# Minibinder variants against a leucine rich repeat variant

The target was a leucine rich repeat variant from a marine sediment metagenome, possibly a single domain of that protein.

Target sequence: MYDTPCPGRNRKPRLDYEELKMQIALGTLPPEYIRAQVHDPEVLDRLANLPDEEVRTAVAVHPKVRLDTLLRLVEDPTTSTPLLVLLAAHSKMTKEVLFKLAEHKDPRVSEEAKGVLFIRSKGHINIQDD

Starting minibinder: SEELEELLKELEIVFANLDEINDLEELNELEEYFSSQLEEVREAAKTSEDKPYYEHVARKIERILALIEARKRYVRREEAAAA

Predicted starting complex, target first:
Amino acid sequence: MYDTPCPGRNRKPRLDYEELKMQIALGTLPPEYIRAQVHDPEVLDRLANLPDEEVRTAVAVHPKVRLDTLLRLVEDPTTSTPLLVLLAAHSKMTKEVLFKLAEHKDPRVSEEAKGVLFIRSKGHINIQDD
Amino acid sequence: SEELEELLKELEIVFANLDEINDLEELNELEEYFSSQLEEVREAAKTSEDKPYYEHVARKIERILALIEARKRYVRREEAAAA
Repeated sequence: MYDTPCPGRNRKPRLDYEELKMQIALGTLPPEYIRAQVHDPEVLDRLANLPDEEVRTAVAVHPKVRLDTLLRLVEDPTTSTPLLVLLAAHSKMTKEVLFKLAEHKDPRVSEEAKGVLFIRSKGHINIQDD
Repeated sequence: SEELEELLKELEIVFANLDEINDLEELNELEEYFSSQLEEVREAAKTSEDKPYYEHVARKIERILALIEARKRYVRREEAAAA
């Protein structure tokens, strides 16, 4: 028993992007599993390209998501307003992008970005917003 | 306010460490704590001259509560699968 490699013991079999993509397409991957079992920022980046809003949201709130992945989501014209608001409030989001989002046509996005910029300008610690 | 800054630090700590929590009772306690904090922040926002800051913190608490609920779903599924 101890000597046998367990094929299912691999705590990272879901790290293969192609397997995750298939499970997402079949509707068999609960979205809470992305944060819990995907730990490779490159896989997170690739998952963010999928057209699934729950998946993109799970990637955006993942502690290991890279800034460049977040920036691409901001620039993606298919990104929903709720996701843009979440991205504007993201602690990793840059001031340069926030200035652009403050000019966004949808006030839900622009007001969130202005609020974050205001909070940062008041000298509040950027532990959670940056 | 110093109270909100401390709460923001707590939110960051939970955000960073949530994947290490596998005890549903601990997750329930965090959920109760942040739900209580959310109510206090919302109430304080009604009379604050710094209302946008309070509303920003409230939204961060709402997001953490959603993450805690997702973590509880994950832990429940793993416990069921292990049974």

All structures and binding outcomes described here came from computational prediction, and none was measured.

## Helix 1 and the ends of helix 3

In round 1, the predicted effect of E5V/L11H/L18D/R77A was much weaker binding. The variant had no reliable pose, so only the original contacts could be examined. On the binder, Glu5 had hydrogen-bonded to target His124, Leu18 had rested against target Arg35, and Leu11 had made no consistent contact. Binder Arg77, in helix 3, had lain against target Pro30 and Tyr33 and formed a salt bridge with Glu32. Alanine could not have spanned that patch, and polar replacements for the leucines may have disturbed the binder's own packing, but no individual swap could be blamed.

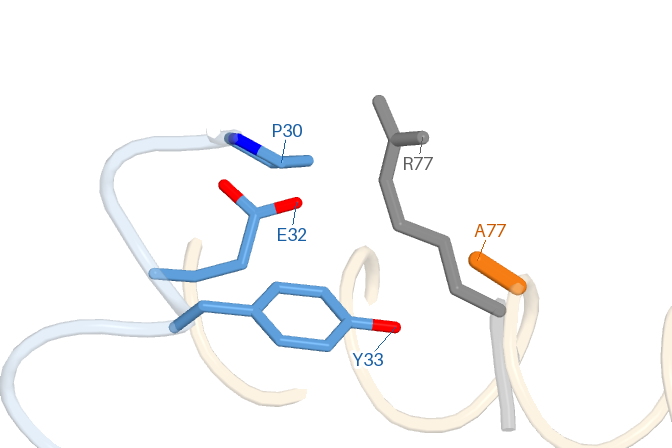
R77A near target Pro30, Glu32 and Tyr33, with the variant overlaid on the parent's pose, the old side chain in gray, the new one in orange and target residues in blue. The close-ups each come from a single predicted structure, whose polar contacts are dashed; the text follows the consensus of the predictions, so the two can differ.

The short version for round 2, E5Q: no change in predicted binding. Binder Gln5 gave up the hydrogen bond to target His124 and only grazed Gly123. As the pose shifted, binder His56 met target Val116, while binder Glu12 left target Ile127. The hydrogen bond therefore appeared dispensable, and the starting design remained the parent sequence.

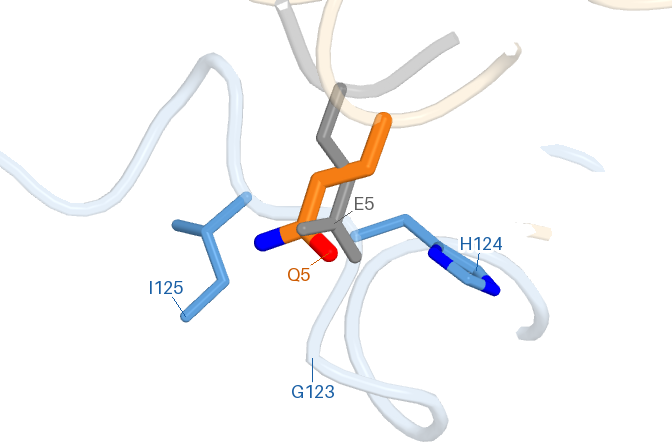
E5Q beside target Gly123, His124 and Ile125.

Round 3 made one change to the binder, E12S, and the predicted outcome was a steep decline in binding. Binder Glu12 had leaned on target Ile127, whereas the serine variant could not be placed with confidence. That contact alone was a poor explanation, since it had vanished harmlessly in round 2. Serine is short and favors helices less than glutamate does, so it may have unsettled helix 1.

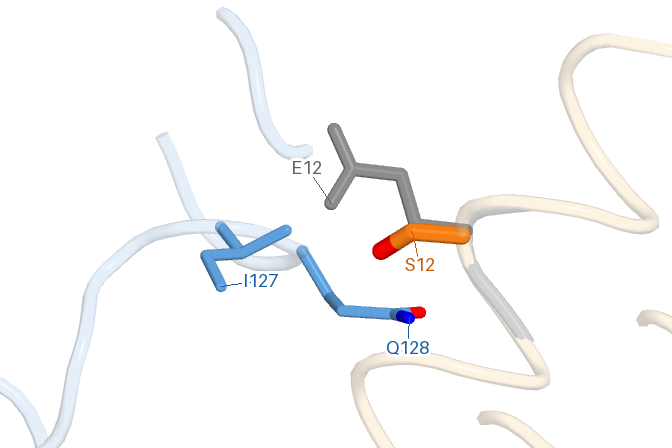
E12S, overlaid on the parent's pose, near target Ile127 and Gln128.

According to the prediction for round 4, A16E made the binder better at holding the target. Binder Ala16 had had no regular partner, but glutamate reached the edges of target Arg35, Pro63 and Ser91. The pose shifted, bringing binder Tyr53 against target Phe118 and binder His56 against target Gly115 and Val116. Binder Glu12 lost target Ile127, and binder Tyr53 lost target His124. Because the glutamate's own contacts were faint, the gain may have come from this reseating or from a negative charge near Arg35. A16E was carried forward.

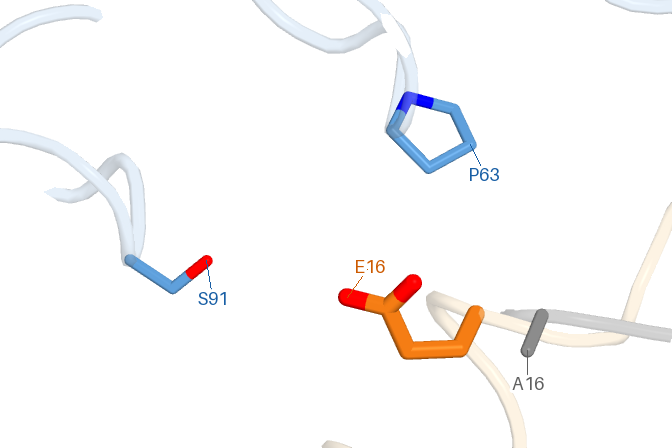
A16E next to target Pro63 and Ser91.

When L18E/Y53I/A70R/Y74H was introduced into the parent sequence in round 5, predicted binding was greatly weakened. No dependable pose emerged. Binder Tyr53 had covered target Phe118 and Ile119, while binder Tyr74 had nestled among target Glu32, Tyr33, Ala36 and Gln37 and hydrogen-bonded to the last of these. Binder Leu18 and Ala70 had only brushed target Arg35 and Glu32, respectively. Shrinking the tyrosines plausibly removed useful surface at both ends of helix 3, although the new charges could also have been responsible.

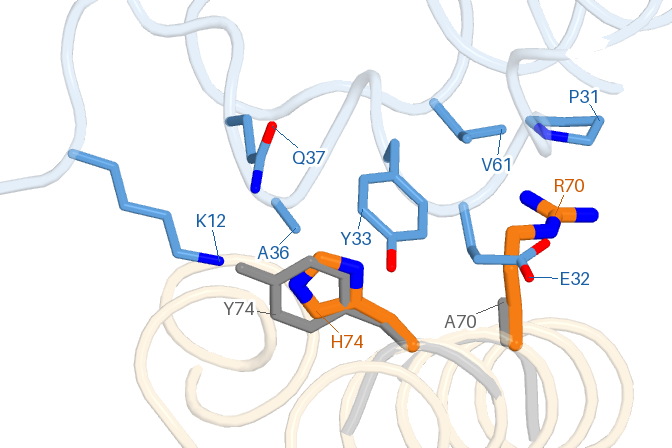
Y74H and A70R, overlaid on the parent's pose, with target residues including Glu32, Tyr33, Ala36 and Gln37.

In round 6, the computed effect of E16R was far weaker binding. The light contacts of binder Glu16 with target Arg35, Pro63 and Ser91 gave way to a complex with no trustworthy pose. Arginine may have been repelled by Arg35 or been too long for the site. Charge repulsion would fit the order seen here, with glutamate ahead of alanine and arginine well behind.

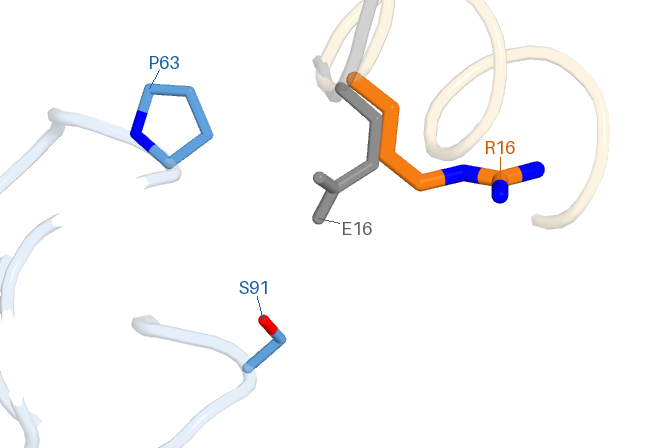
E16R, overlaid on the parent's pose, near target Pro63 and Ser91.

## Helix 3 opposite target Gly115 and Ile119

The short version for round 7, H56Y: no change in modelled binding. Binder His56 had sat against target Gly115, Val116 and Ile119, and tyrosine kept Val116 and Ile119 but lost Gly115. One ring apparently served about as well as another on this largely nonpolar stretch of target helix. The parent sequence retained histidine.

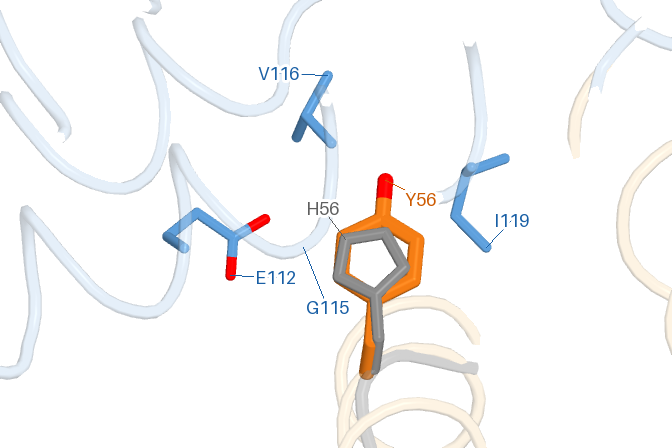
H56Y facing target Glu112, Gly115, Val116 and Ile119.

Round 8 changed the same binder position with H56A, and the predicted outcome was a large improvement in binding. Alanine kept the contacts with target Gly115 and Ile119 and relinquished Val116. Nearby, binder Val57 reached target Ile119, and binder Arg59 hydrogen-bonded to the backbone of target Glu111. On helix 1, binder Phe15 gained target His90. Glycine has no side chain and allows a neighboring helix to approach closely, so both rings had probably acted as spacers that alanine removed. H56A joined the parent sequence.

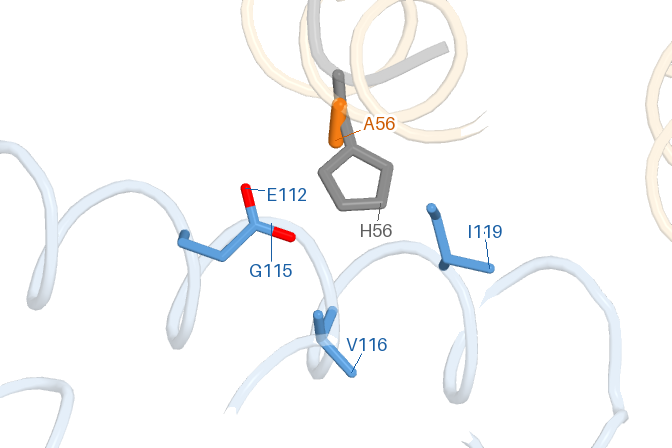
H56A opposite target Glu112, Gly115, Val116 and Ile119.

## Flanking positions on both helices

According to the prediction for round 9, R77W made the binder no better or worse at holding the target. Tryptophan stayed on target Pro30 but lacked the arginine's contact with Tyr33 and its salt bridge to Glu32. Binder Arg73 also stopped packing against target Glu32, and binder Glu78 lost its hold on target Tyr33, hydrogen bond included. A broad ring against proline may have offset these losses. The swap was not adopted in this round.

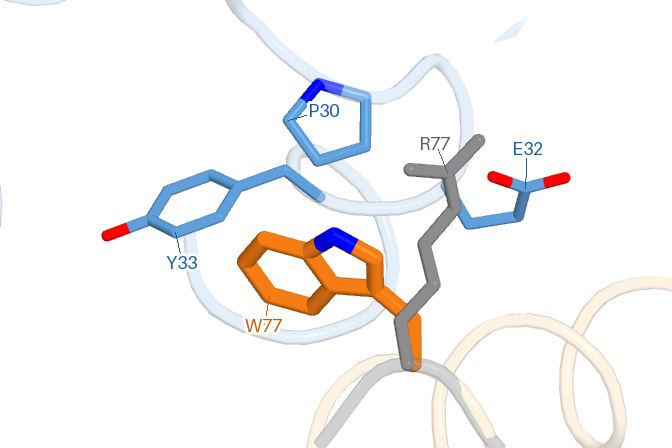
R77W near target Pro30, Glu32 and Tyr33.

When I13A was introduced into the parent sequence in round 10, modelled binding was left essentially unchanged. Neither isoleucine nor alanine at this helix 1 position engaged the target consistently, which suggested that the interface did not depend on it. Isoleucine was retained.

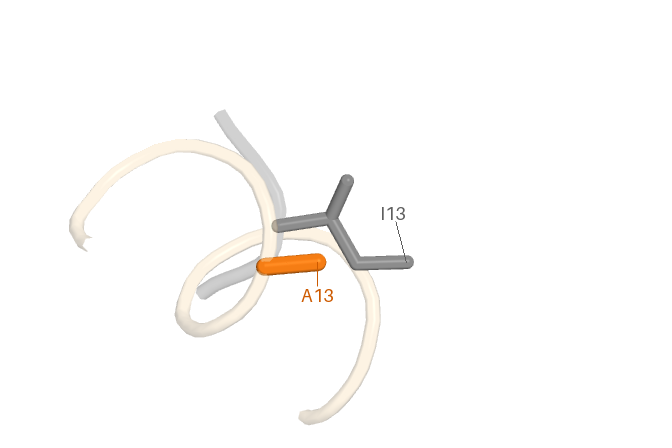
I13A, with no target residue close enough to be drawn.

In round 11, the predicted effect of K60Q was binding that was neither stronger nor weaker. Binder Lys60 had no stable target contact in the parent sequence, whereas glutamine hydrogen-bonded to target Glu112 and lay against Ile119. Meanwhile, binder Glu12 lost a hydrogen bond to target Ser91. The gains and the loss may have cancelled, and the parent sequence stayed as it was.

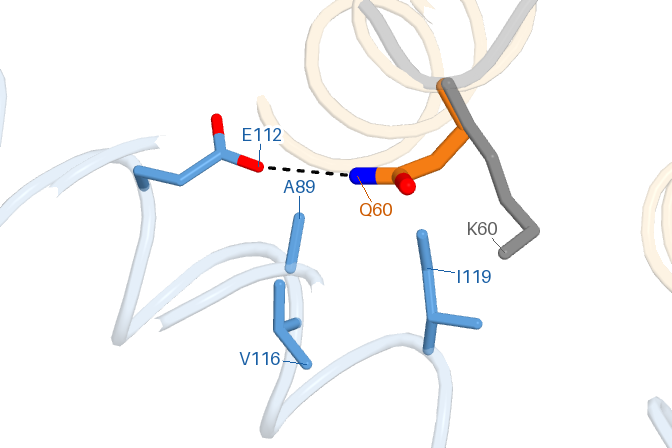
K60Q among target Ala89, Glu112, Val116 and Ile119.

The short version for round 12, D19S/K60Q/R71Q/R77W: better predicted binding. Binder Asp19 had skimmed target Arg35 and His39, and the smaller serine settled against Ala36. Binder Gln60 again engaged target Glu112 and Ile119, while binder Gln71, like the arginine before it, only glanced off target Ala36. Binder Trp77 exchanged the arginine's Tyr33 and Glu32 contacts for a place on target Leu29 and Pro30. Elsewhere, binder Leu67 gained target Arg35, binder Arg63 lost its salt bridge to target Glu112, and binder Glu78 parted from target Tyr33.

Replacing charged side chains with neutral ones may have made these surfaces easier to bury. K60Q and R77W had each made little difference alone, however, and the other swaps were never isolated, so the credit belonged to the combination. All four entered the parent sequence.

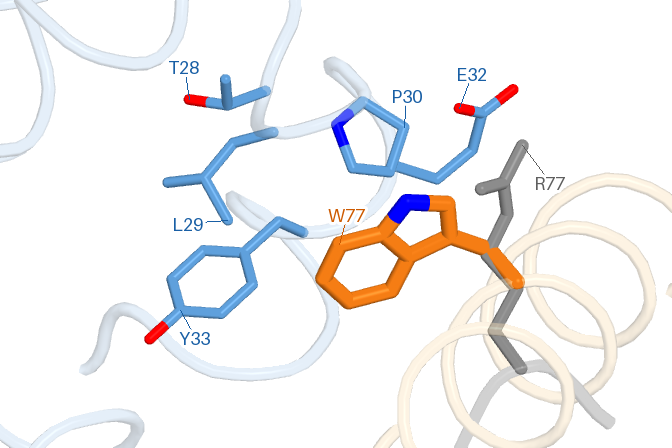
R77W with target Thr28, Leu29, Pro30, Glu32 and Tyr33.

## The target face from Glu32 to Ser91

Round 13 altered the binder by R73K, and the predicted outcome was no appreciable change in binding. Binder Arg73 had formed a salt bridge with target Glu32, and lysine simply rested against that residue. Binder Trp77 picked up target Tyr33. The exact geometry of the ion pair seemed unimportant, although both variants kept a positive charge beside the glutamate. Arginine stayed.

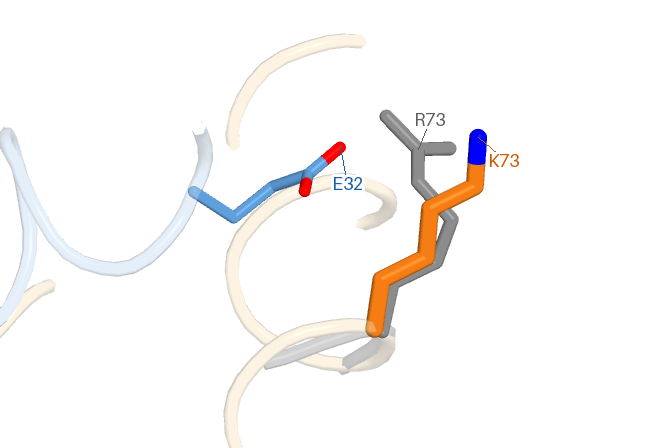
R73K beside target Glu32.

According to the prediction for round 14, F15L/E16Q/L67H/Q71N made the binder much worse at holding the target. Binder Phe15 had fitted against target Val61, Pro63 and His90, with a backbone hydrogen bond to Arg35, and leucine kept only Pro63. Binder Leu67 had lain on target Arg35 and Val61; histidine instead lay on Arg35 and Pro63 and hydrogen-bonded to the Val61 backbone. Binder Gln16 hydrogen-bonded to the backbone of target Pro63, which glutamate had only grazed, and binder Asn71 sat more firmly on target Ala36 than glutamine had.

The pose shifted and further polar links appeared, including a salt bridge from binder Glu20 to target Lys64. However, binder Leu8, Ser19 and Asp50 lost their contacts with target Ile119, Ala36 and Lys122, respectively. The new polar bonds probably failed to repay the lost nonpolar packing around Val61, though the effects of the swaps could not be separated.

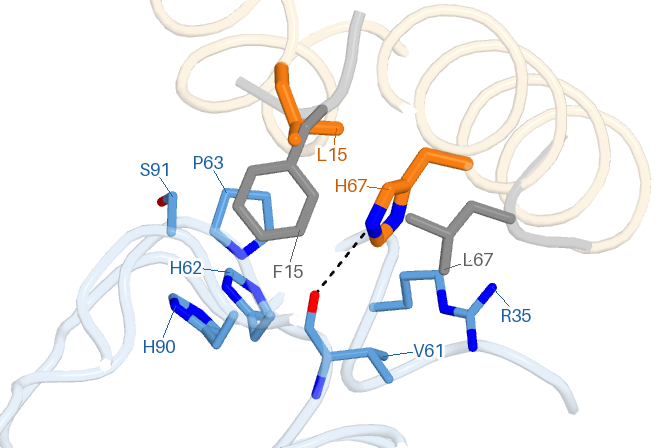
F15L and L67H with target residues including Arg35, Val61, Pro63 and His90.

When E12R was introduced into the parent sequence in round 15, binding was predicted to remain about the same. Binder Glu12 had made only marginal contact with target Ser91, and arginine was similarly loose near Ile125 and Ile127. Tolerance of a charge reversal suggested that serine's problem in round 3 had been length or helix preference, although the parent sequence had changed since then. Glutamate was kept.

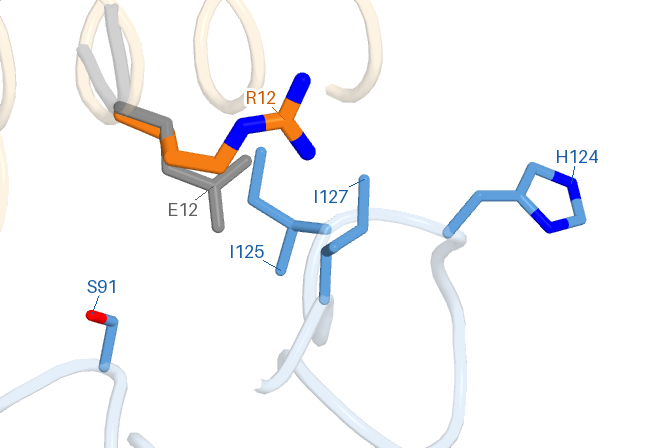
E12R near target Ser91, His124, Ile125 and Ile127.

In round 16, the predicted effect of Y74F was neither stronger nor weaker binding. Phenylalanine preserved the tyrosine's packing against target Glu32, Tyr33, Ala36 and Gln37 but lost the hydrogen bond to Gln37. Binder Trp77 again gained target Tyr33. The ring thus seemed to matter more than its hydroxyl group, and the parent sequence was unchanged.

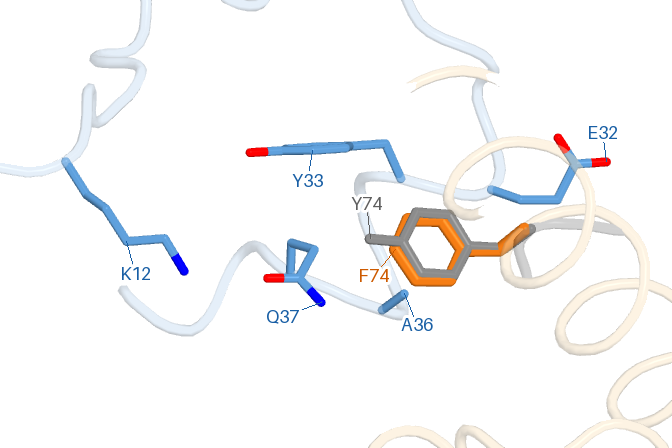
Y74F among target Lys12, Glu32, Tyr33, Ala36 and Gln37.

## The interface as a whole

The best design was the round 12 variant, carrying A16E/D19S/H56A/K60Q/R71Q/R77W. It was predicted to bind far better than the starting design, with a confidently modelled interface.

Final minibinder: SEELEELLKELEIVFENLSEINDLEELNELEEYFSSQLEEVREAAKTSEDKPYYEAVARQIERILALIEAQKRYVRWEEAAAA

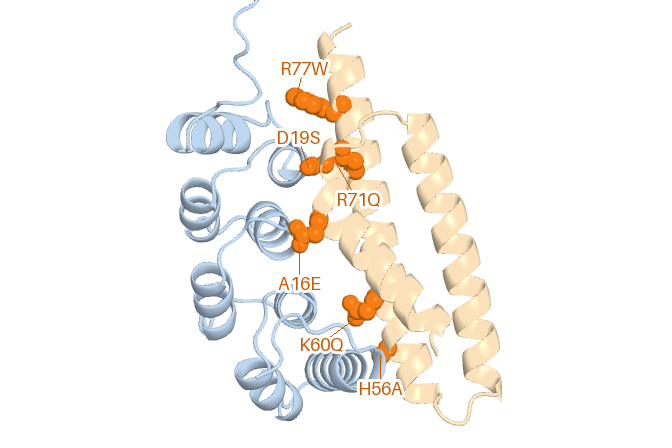
The final complex, with the target in pale blue, the binder in pale orange and side chains that differ from the start as orange spheres.

The predictions favored close, largely nonpolar packing on three parts of the target. At target Gly115, Phe118, Ile119 and Lys122, the clearest preference was for a small side chain at binder position 56, which lay among Leu8, Pro52, Tyr53, Val57 and Gln60. Binder Asp50 and Arg59 bordered this patch with salt bridges to target Lys122 and Glu112. Around target Arg35, Val61, Pro63 and His90, the favored arrangement kept binder Phe15 and Leu67, with glutamate at position 16. Across target Leu29 to Gln37, it kept an aromatic ring at binder position 74, a large side chain at 77 and a positive charge at 73, with Ser19 against target Ala36.

Among single swaps, the predictions argued against arginine at binder position 16 and serine at 12, and rings at 56 fell well short of alanine. With less certainty, because the swaps came in groups, they disfavored shrinking binder Phe15, Tyr53, Tyr74 or Arg77, making Leu11 or Leu67 polar, and placing an acid at position 18. Individual hydrogen bonds and salt bridges were often expendable, and adding them did not by itself improve predicted binding.